Biochemist: The target is an RQC-minor-1 family DNA-binding protein from Paenibacillus.

Target sequence: MKKRIKPLPDPELRAILRAADDIIAEGGRTLLSKILKGSKERKLLELGLDRNPSYGYYKDLTLEQIMDKVDHMIRTGFLETELNGKLPTIIFTPRGWAIERERRAEEFVQEWDRWLENNVTPLNMEYLKDGIGA

Starting minibinder: MSLKEELIKIIKKYIKKMPFANRTLLKKLLKLVMEKEEPTEEDLKFFKRMMLKILKSDGDDQKEILEEIQKEAKK

In silico complex, binder last:
């Protein structure tokens, strides 16, 4: 029987979305749960996922409890799974994106500026950066 | 790798990260980038501004964003 459920509290919503951001369209529910657990699994560390701001947010919960939180995010419509291969991966819904979009825009600006610094020899770096700063 | 090729790489990275609806706008922006042989500084400023609008879009402004991309494509 399906229960009517409310979204997780805002701090948990944001923490889970932050963790998911580094694996969107590339990792699934289990990998997301391991980030939130603070797993020291070699593959997770090799991918640098221990640097995610939400790494270990749920370190005091079991993986099963964390998976329930992740499934709750899917049931309440902040995340969904996408089949693009053999394994389903986590993607943002529009509802989840509405919460995460400001931070994602900040990351794009930082990446764009880093790209300009590495590739601007014929371009006016400060002119291009001013377009962002305004 | 050319400046254009690096820009294409950045846009494609963000297409993967977007909700499905926003991906369509990014794909149209990507097409505009691919049609330019050598982007000017004004082109790069336009592309950055449009990337930001698309990344922050919640659906209400998608028609406006599309119209801006289409207007730029006619130049």
């Amino acid at each position: 029987m399906k229960k009517r459920i409310k979204p997780l509290p805002d701090p948990e919503l944001r923490a889970i979305l932050r963790a998911a951001d580094d694996i969107i369209a590339e990792g699934g529910r289990t990998l997301l749960s391991k980030i939130l657990k603070g797993s020291k699994e070699r593959k997770l560390l090799e991918l640098g996922l221990d640097r995610n701001p939400s790494y270990g947010y749920y370190k005091d919960l079991t993986l099963e409890q964390i998976m329930d939180k992740v499934d709750h995010m899917i049931r309440t419509g902040f995340l969904e799974t996408e089949l693009n291969g053999k394994l389903p991966t986590i993607i943002f819904t529009p509802r989840g994106w509405a919460i995460e979009r400001e931070r994602r825009a900040e990351e794009f600006v930082q990446e764009w500026d880093r790209w300009l610094e590495n590739n601007v020899t014929p371009l006016n770096m400060e002119y291009l950066k001013d377009g962002i700063g305004a | 790798m050319s400046l254009k090729e690096e820009l294409i790489k950045i846009i494609k990275k963000y297409i993967k990260k977007m909700p499905f609806a926003n991906r369509t706008l990014l794909k149209k922006l990507l097409k505009l980038v691919m049609e330019k042989e050598e982007p000017t500084e004004e082109d790069l400023k336009f592309f950055k501004r449009m990337m930001l609008k698309i990344l922050k879009s919640d659906g209400d402004d998608q028609k406006e964003i599309l119209e801006e991309i289409q207007k730029e494509a006619k130049k």

Structural biologist: Every structure and binding outcome here comes from computation rather than measurement.

Biochemist: Does Glu6→Pro + Glu42→Pro strengthen the binder's hold on the target?

Structural biologist: No, predicted binding stays roughly where it was. In the binder's first helix, Pro6 rests against the target's Trp115 as glutamate did. Position 42, in the third helix, makes no lasting contact either way. Proline can disrupt helices, but this pair seems tolerated. The starting sequence remains the working design.

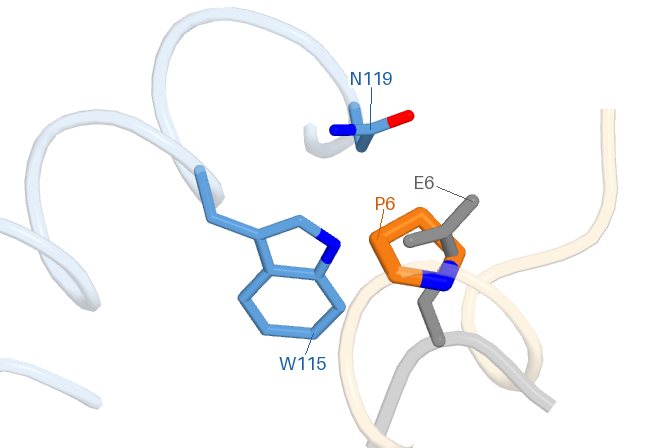
Glu6→Pro near the target's Trp115 and Asn119, with the old side chain gray, the new one orange and target residues blue. Throughout, dashed lines are the polar contacts of just the one model drawn; the text counts only contacts that most of the models share.

Biochemist: Would Glu42→Trp + Lys48→Tyr be preferred over the working design?

Structural biologist: No, the working design is predicted to bind better. The binder's Lys48 lies against the target's Phe108 and Trp112, and a rigid ring may fit there less well than lysine's flexible chain. The candidate has no reliable placement, though, so its contacts cannot identify the cause.

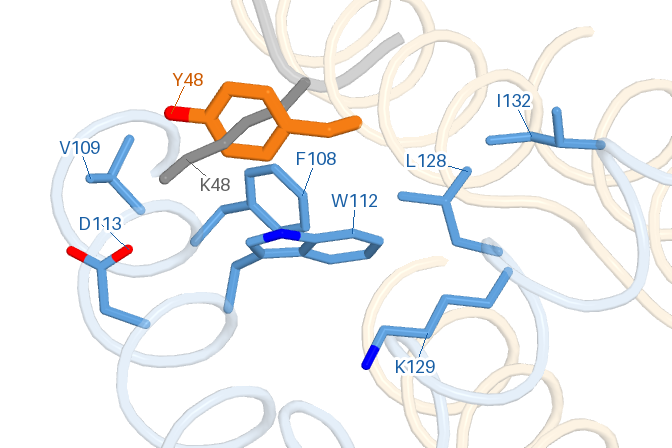
Lys48→Tyr with the target's Phe108, Trp112 and Asp113.

Biochemist: Is binding better after Lys17→Val + Asn22→Gln + Leu55→Ile, or not?

Structural biologist: Better, in the prediction, and this becomes the working design. The binder's Val17 gives up lysine's contact with the target's Arg104 and meets the nonpolar Ile24. Ile55 keeps leucine's contact with the target's Phe108, adds Arg104 and Ala105, and makes a backbone hydrogen bond to Trp97. Gln22 only grazes Trp97, as asparagine did. Broader nonpolar contact probably helps, but no substitution is isolated.

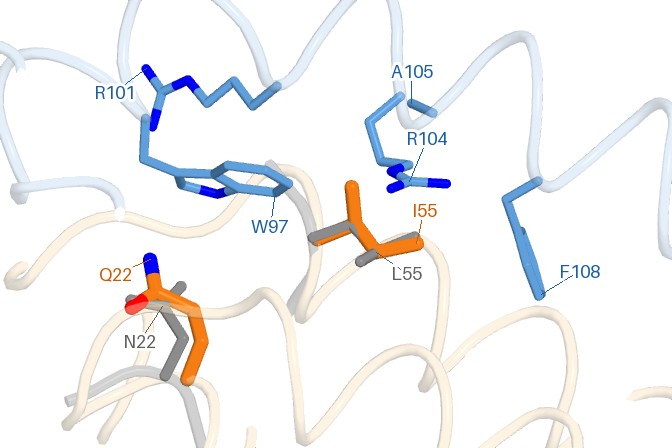
Leu55→Ile and Asn22→Gln with the target's Trp97, Arg104, Ala105 and Phe108.

Biochemist: Does Lys48→Phe + Met51→Tyr tighten the interaction?

Structural biologist: No, predicted binding gets much weaker, with no dependable binding position. In the working design, the binder's Lys48 and Met51 both touch the target's Phe108, and Lys48 also forms a salt bridge with the target's Asp113. Two rings might crowd this patch, and phenylalanine cannot supply the charge.

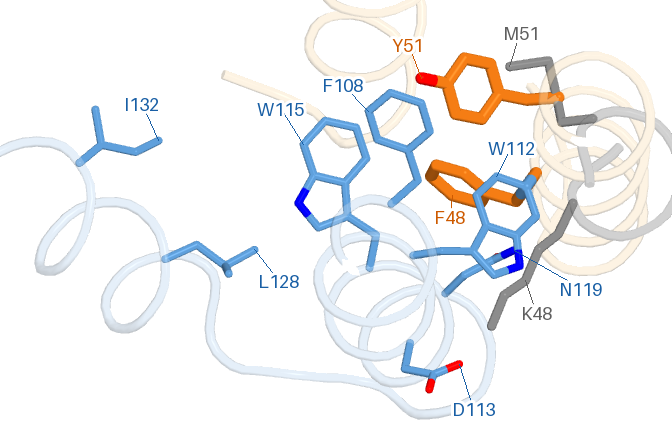
Lys48→Phe and Met51→Tyr with the target's Phe108, Trp112 and Asp113.

Biochemist: Would the Glu6→Thr + Tyr14→Glu candidate engage the target better?

Structural biologist: No, the prediction favors the working design. The binder's Thr6 retains contact with the target's Trp115. Tyr14, in the first helix, lay against the target's Arg104 and Phe108 and hydrogen-bonded to Glu111. Glutamate forms a salt bridge with Arg104 but puts a negative charge beside Glu111, and that repulsion may outweigh the gain.

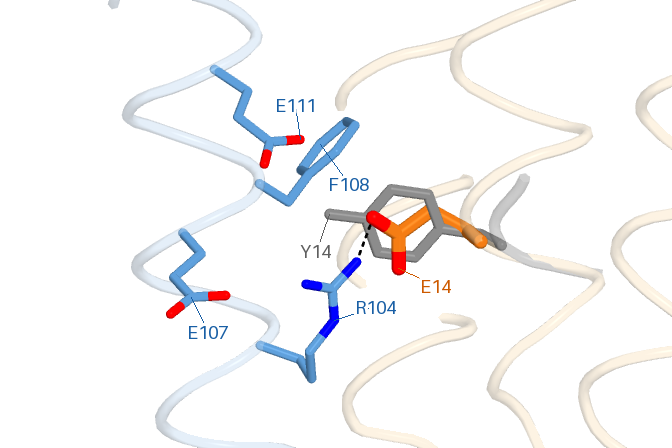
Tyr14→Glu with the target's Arg104, Phe108 and Glu111.

Biochemist: Is binding improved by Glu41→Tyr + Lys48→Thr, or not?

Structural biologist: Not. It is predicted to be far worse, and the placement is uncertain. The binder's Glu41 touched the target's Asn124, while threonine at 48 lacks lysine's reach and its charge for the target's Asp113. With small and large replacements both faring badly, I suspect lysine itself matters, though it never changes alone.

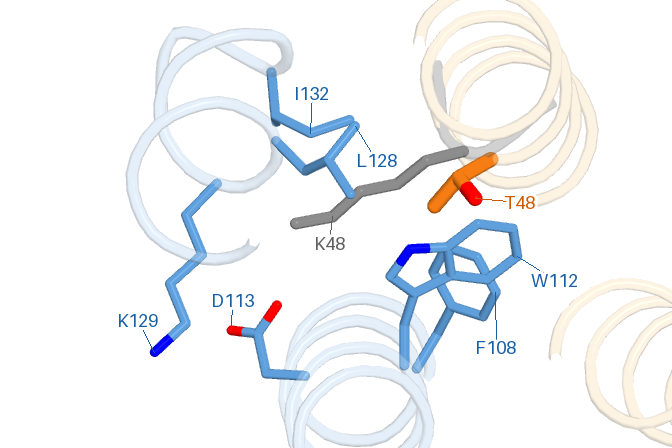
Lys48→Thr, laid onto the earlier design's pose, with the target's Phe108, Trp112 and Asp113.

Biochemist: Does Glu42→Arg + Leu44→Asn strengthen the hold?

Structural biologist: No, modelled binding weakens sharply, and no trustworthy arrangement emerges. The binder's Leu44, in the third helix, sat against the target's Trp115, and polar asparagine is a poor substitute beside that ring. That seems likelier to matter than position 42, which was not in contact, but the charge reversal could contribute.

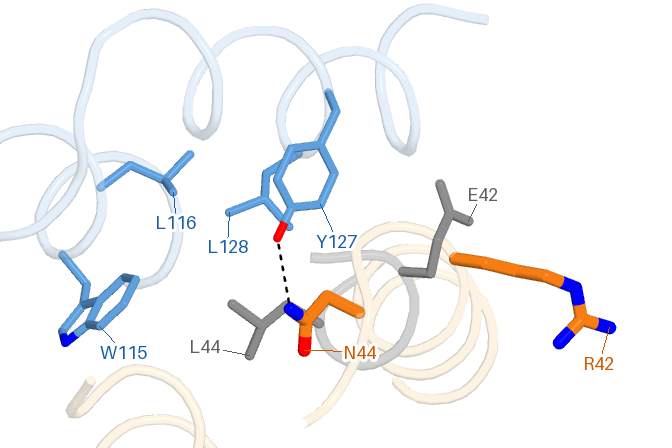
Leu44→Asn and Glu42→Arg with the target's Trp115, Leu116 and Tyr127.

Biochemist: Would Glu42→Asp + Lys56→Glu be preferred?

Structural biologist: No, neither is predicted to bind better, so the working design stays. The binder's Asp42 gains a hydrogen bond to the target's Tyr127. Glu56, in the third helix, loses lysine's salt bridge with the target's Glu102 but keeps the Ala105 contact and the backbone hydrogen bond to Arg101. Either the bridge matters little or the changes offset each other.

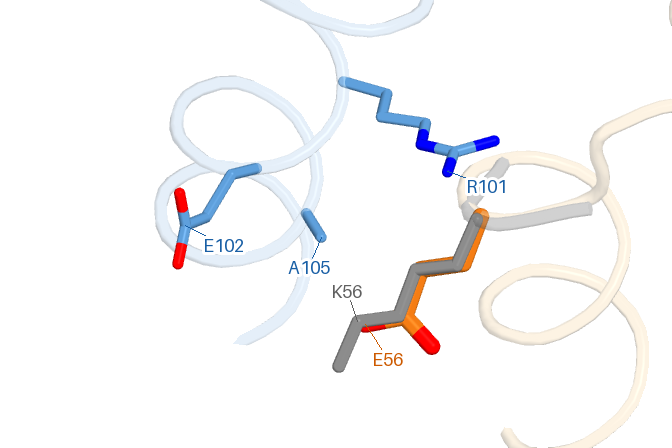
Lys56→Glu with the target's Arg101, Glu102 and Ala105.

Biochemist: Is binding better after Met18→Ile + Asp58→Trp, or not?

Structural biologist: Not better; essentially unchanged in the prediction. Both sit in binder loops. Ile18 touches the target's Trp97 as methionine did. Asp58 only brushed the target's Arg101, whereas tryptophan lies against Pro94 and Trp97. Meanwhile the binder's Tyr14 loses contact with the target's Arg104. The added ring brings no net benefit, and neither substitution is kept.

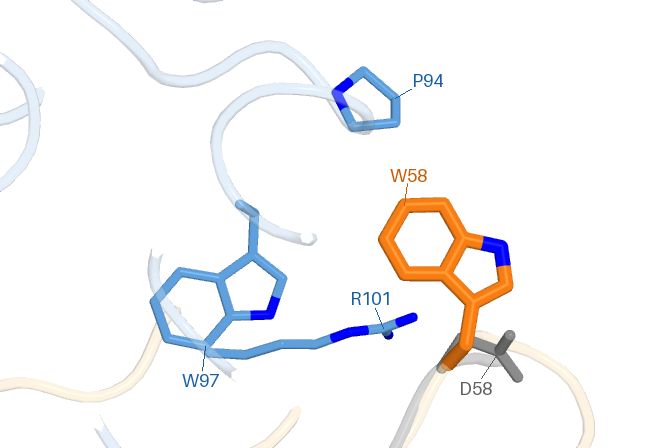
Asp58→Trp, with the old binder laid onto the new pose, beside the target's Pro94, Trp97 and Arg101.

Biochemist: Does Leu52→Met + Lys56→Met strengthen binding?

Structural biologist: No, the predicted strength hardly moves, and we leave both behind. The binder's Met52 covers the target's Ala105, Phe108 and Val109 like leucine, but loses Ile132. Met56 trades the salt bridge with the target's Glu102 for contact along Arg101. Again, that bridge looks dispensable.

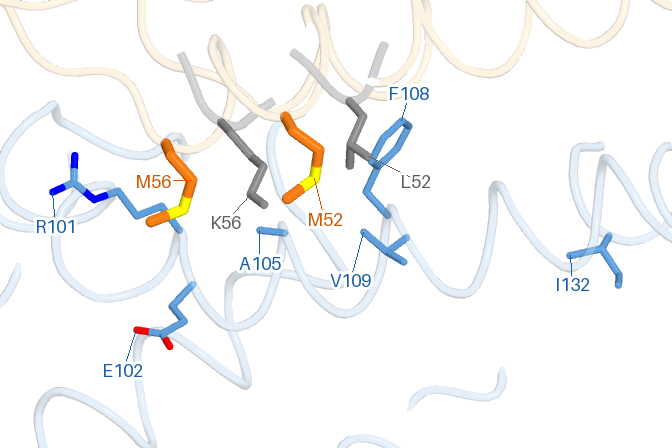
Leu52→Met and Lys56→Met with the target's Arg101, Glu102, Ala105, Phe108 and Val109.

Biochemist: Would Ile11→Leu + Lys56→Tyr be preferred over the working design?

Structural biologist: Yes, it is predicted to bind better, and we carry both forward. In the binder's first helix, Leu11 reaches the target's Phe108, which isoleucine did not, and neighboring Ile10 gains the target's Phe108 and Glu111. Tyr56 gives up the bridge to the target's Glu102 and lies against Arg101, a good partner for an aromatic ring. Methionine made similar contacts without a gain, so the ring or Leu11 may be the difference.

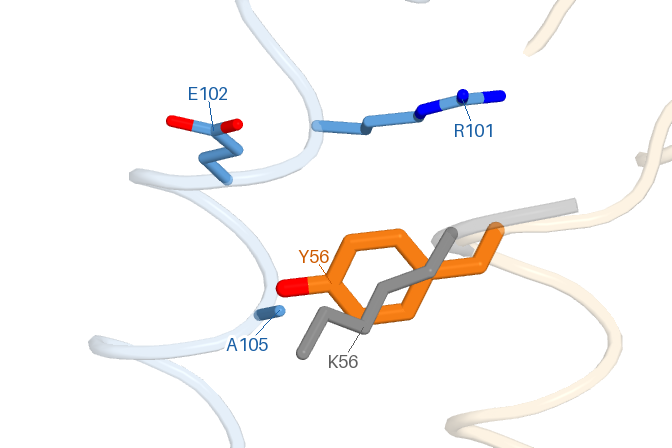
Lys56→Tyr with the target's Arg101, Glu102 and Ala105.

Biochemist: Is binding better with Leu7→Met + Lys16→Gln, or not?

Structural biologist: Not. The prediction is worse. Both lie in the binder's first helix. Leu7 touched the target's Trp112 and Trp115, but methionine keeps only Trp112, and the binder's Ile10 also slips off Trp115. Neutral Gln16 loses lysine's salt bridge with Glu26 in a target loop. Either loss could be responsible.

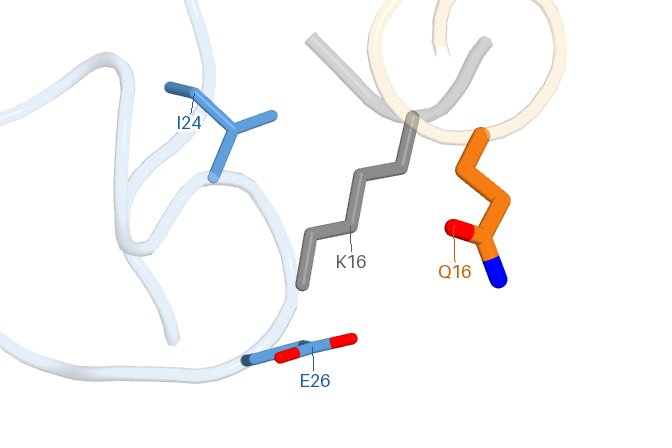
Lys16→Gln with the target's Ile24 and Glu26.

Biochemist: Does Leu7→Val + Tyr14→His improve the grip?

Structural biologist: No, computed binding stays about level, so the working design stands. The binder's Val7 still touches the target's Trp112 and Trp115. His14 stays against the target's Phe108, exchanging tyrosine's hydrogen bond to that residue's backbone for one to Arg104. Both positions appear to accept smaller side chains.

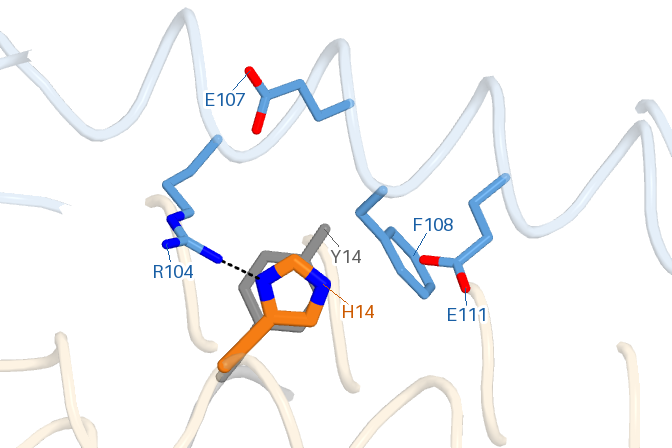
Tyr14→His with the target's Arg104, Phe108 and Glu111.

Biochemist: Would Lys13→Phe + Lys16→Gln + Met18→Phe engage the target better?

Structural biologist: No, the working design is far ahead in predicted binding. The binder's Lys13 and Lys16 formed salt bridges with the target's Glu111 and Glu26, respectively, and Met18 touched the target's Trp97. None of the replacements holds a contact. Lys16→Gln has now accompanied two declines, which suggests its charge matters without proving it.

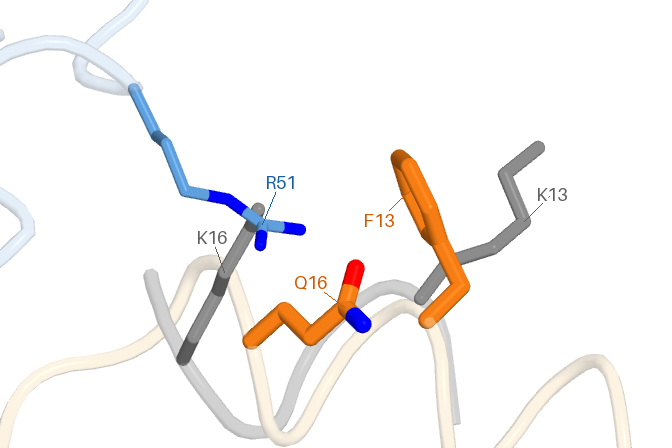
Lys16→Gln and Lys13→Phe, with the old binder laid onto the new pose, and the target's Arg51.

Biochemist: Is binding better after Leu7→Ala + Asp58→Glu, or not?

Structural biologist: Better, according to the prediction, and both join the working design. The binder's Ala7 still touches the target's Trp112 and Trp115, and Ile10 now reaches Trp112, perhaps because alanine leaves more room. The binder's Glu58 forms a salt bridge with the target's Arg101, which the shorter aspartate was no longer holding. Tyr56 loses its backbone hydrogen bond to Arg101, and the credit cannot be divided between the substitutions.

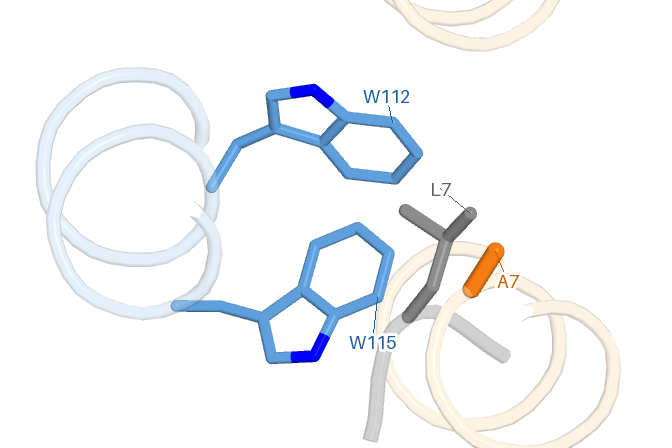
Leu7→Ala with the target's Trp112 and Trp115.

Biochemist: Does Tyr14→Pro + Phe20→Lys strengthen the binder's hold?

Structural biologist: Yes, predicted binding strengthens, and both are kept. The binder's Pro14 retains contact with the target's Arg104 but loses tyrosine's contact and hydrogen bond with Phe108. Position 20, in the second helix, stays clear of the target before and after. The binder's Val17 newly reaches the target's Phe92, possibly through a shift in the first helix, but the contacts do not fully explain the gain.

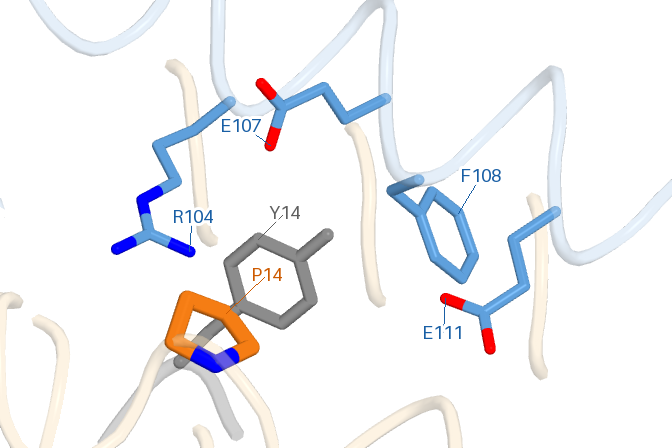
Tyr14→Pro with the target's Arg104, Phe108 and Glu111.

Biochemist: Where does that leave the design?

Structural biologist: That candidate is the best overall, predicted to bind far better than the start, with a confidently modelled interface.

Final sequence: MSLKEEAIKILKKPIKVMPKAQRTLLKKLLKLVMEKEEPTEEDLKFFKRMMLKIIYSEGDDQKEILEEIQKEAKK

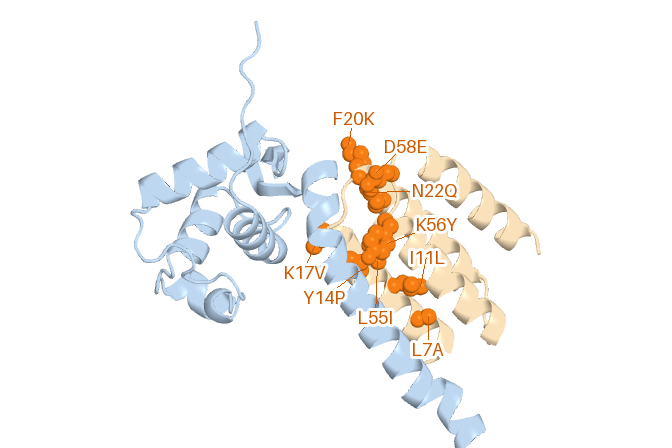
The whole final complex, with the target pale blue, the binder pale orange and side chains that differ from the start as orange spheres.

Biochemist: What does this target want from a binder?

Structural biologist: The predictions favor nonpolar coverage of the target helix bearing Trp97, Phe108, Trp112 and Trp115. The binder supplies it through Leu3, Ile10 and Leu11 in its first helix, and Leu44, Phe47, Met51, Leu52 and Ile55 in its third. Val17, Met18 and Pro19 gather at the target's Trp97, while Tyr56 lies against the target's Arg101. Small side chains suffice at binder positions 7 and 14.

They also favor complementary charges around that patch: the binder's Lys13, Lys16 and Lys48 opposite the target's Glu111, Glu26 and Asp113, and the binder's Glu58 opposite Arg101. A positive charge at binder position 56 appears unnecessary.

Since the substitutions came in groups, the cautions are inferences. On the binder, the predictions argue against replacing those three lysines, making position 44 polar, putting an acid at 14, or crowding positions 48 and 51 with aromatic rings.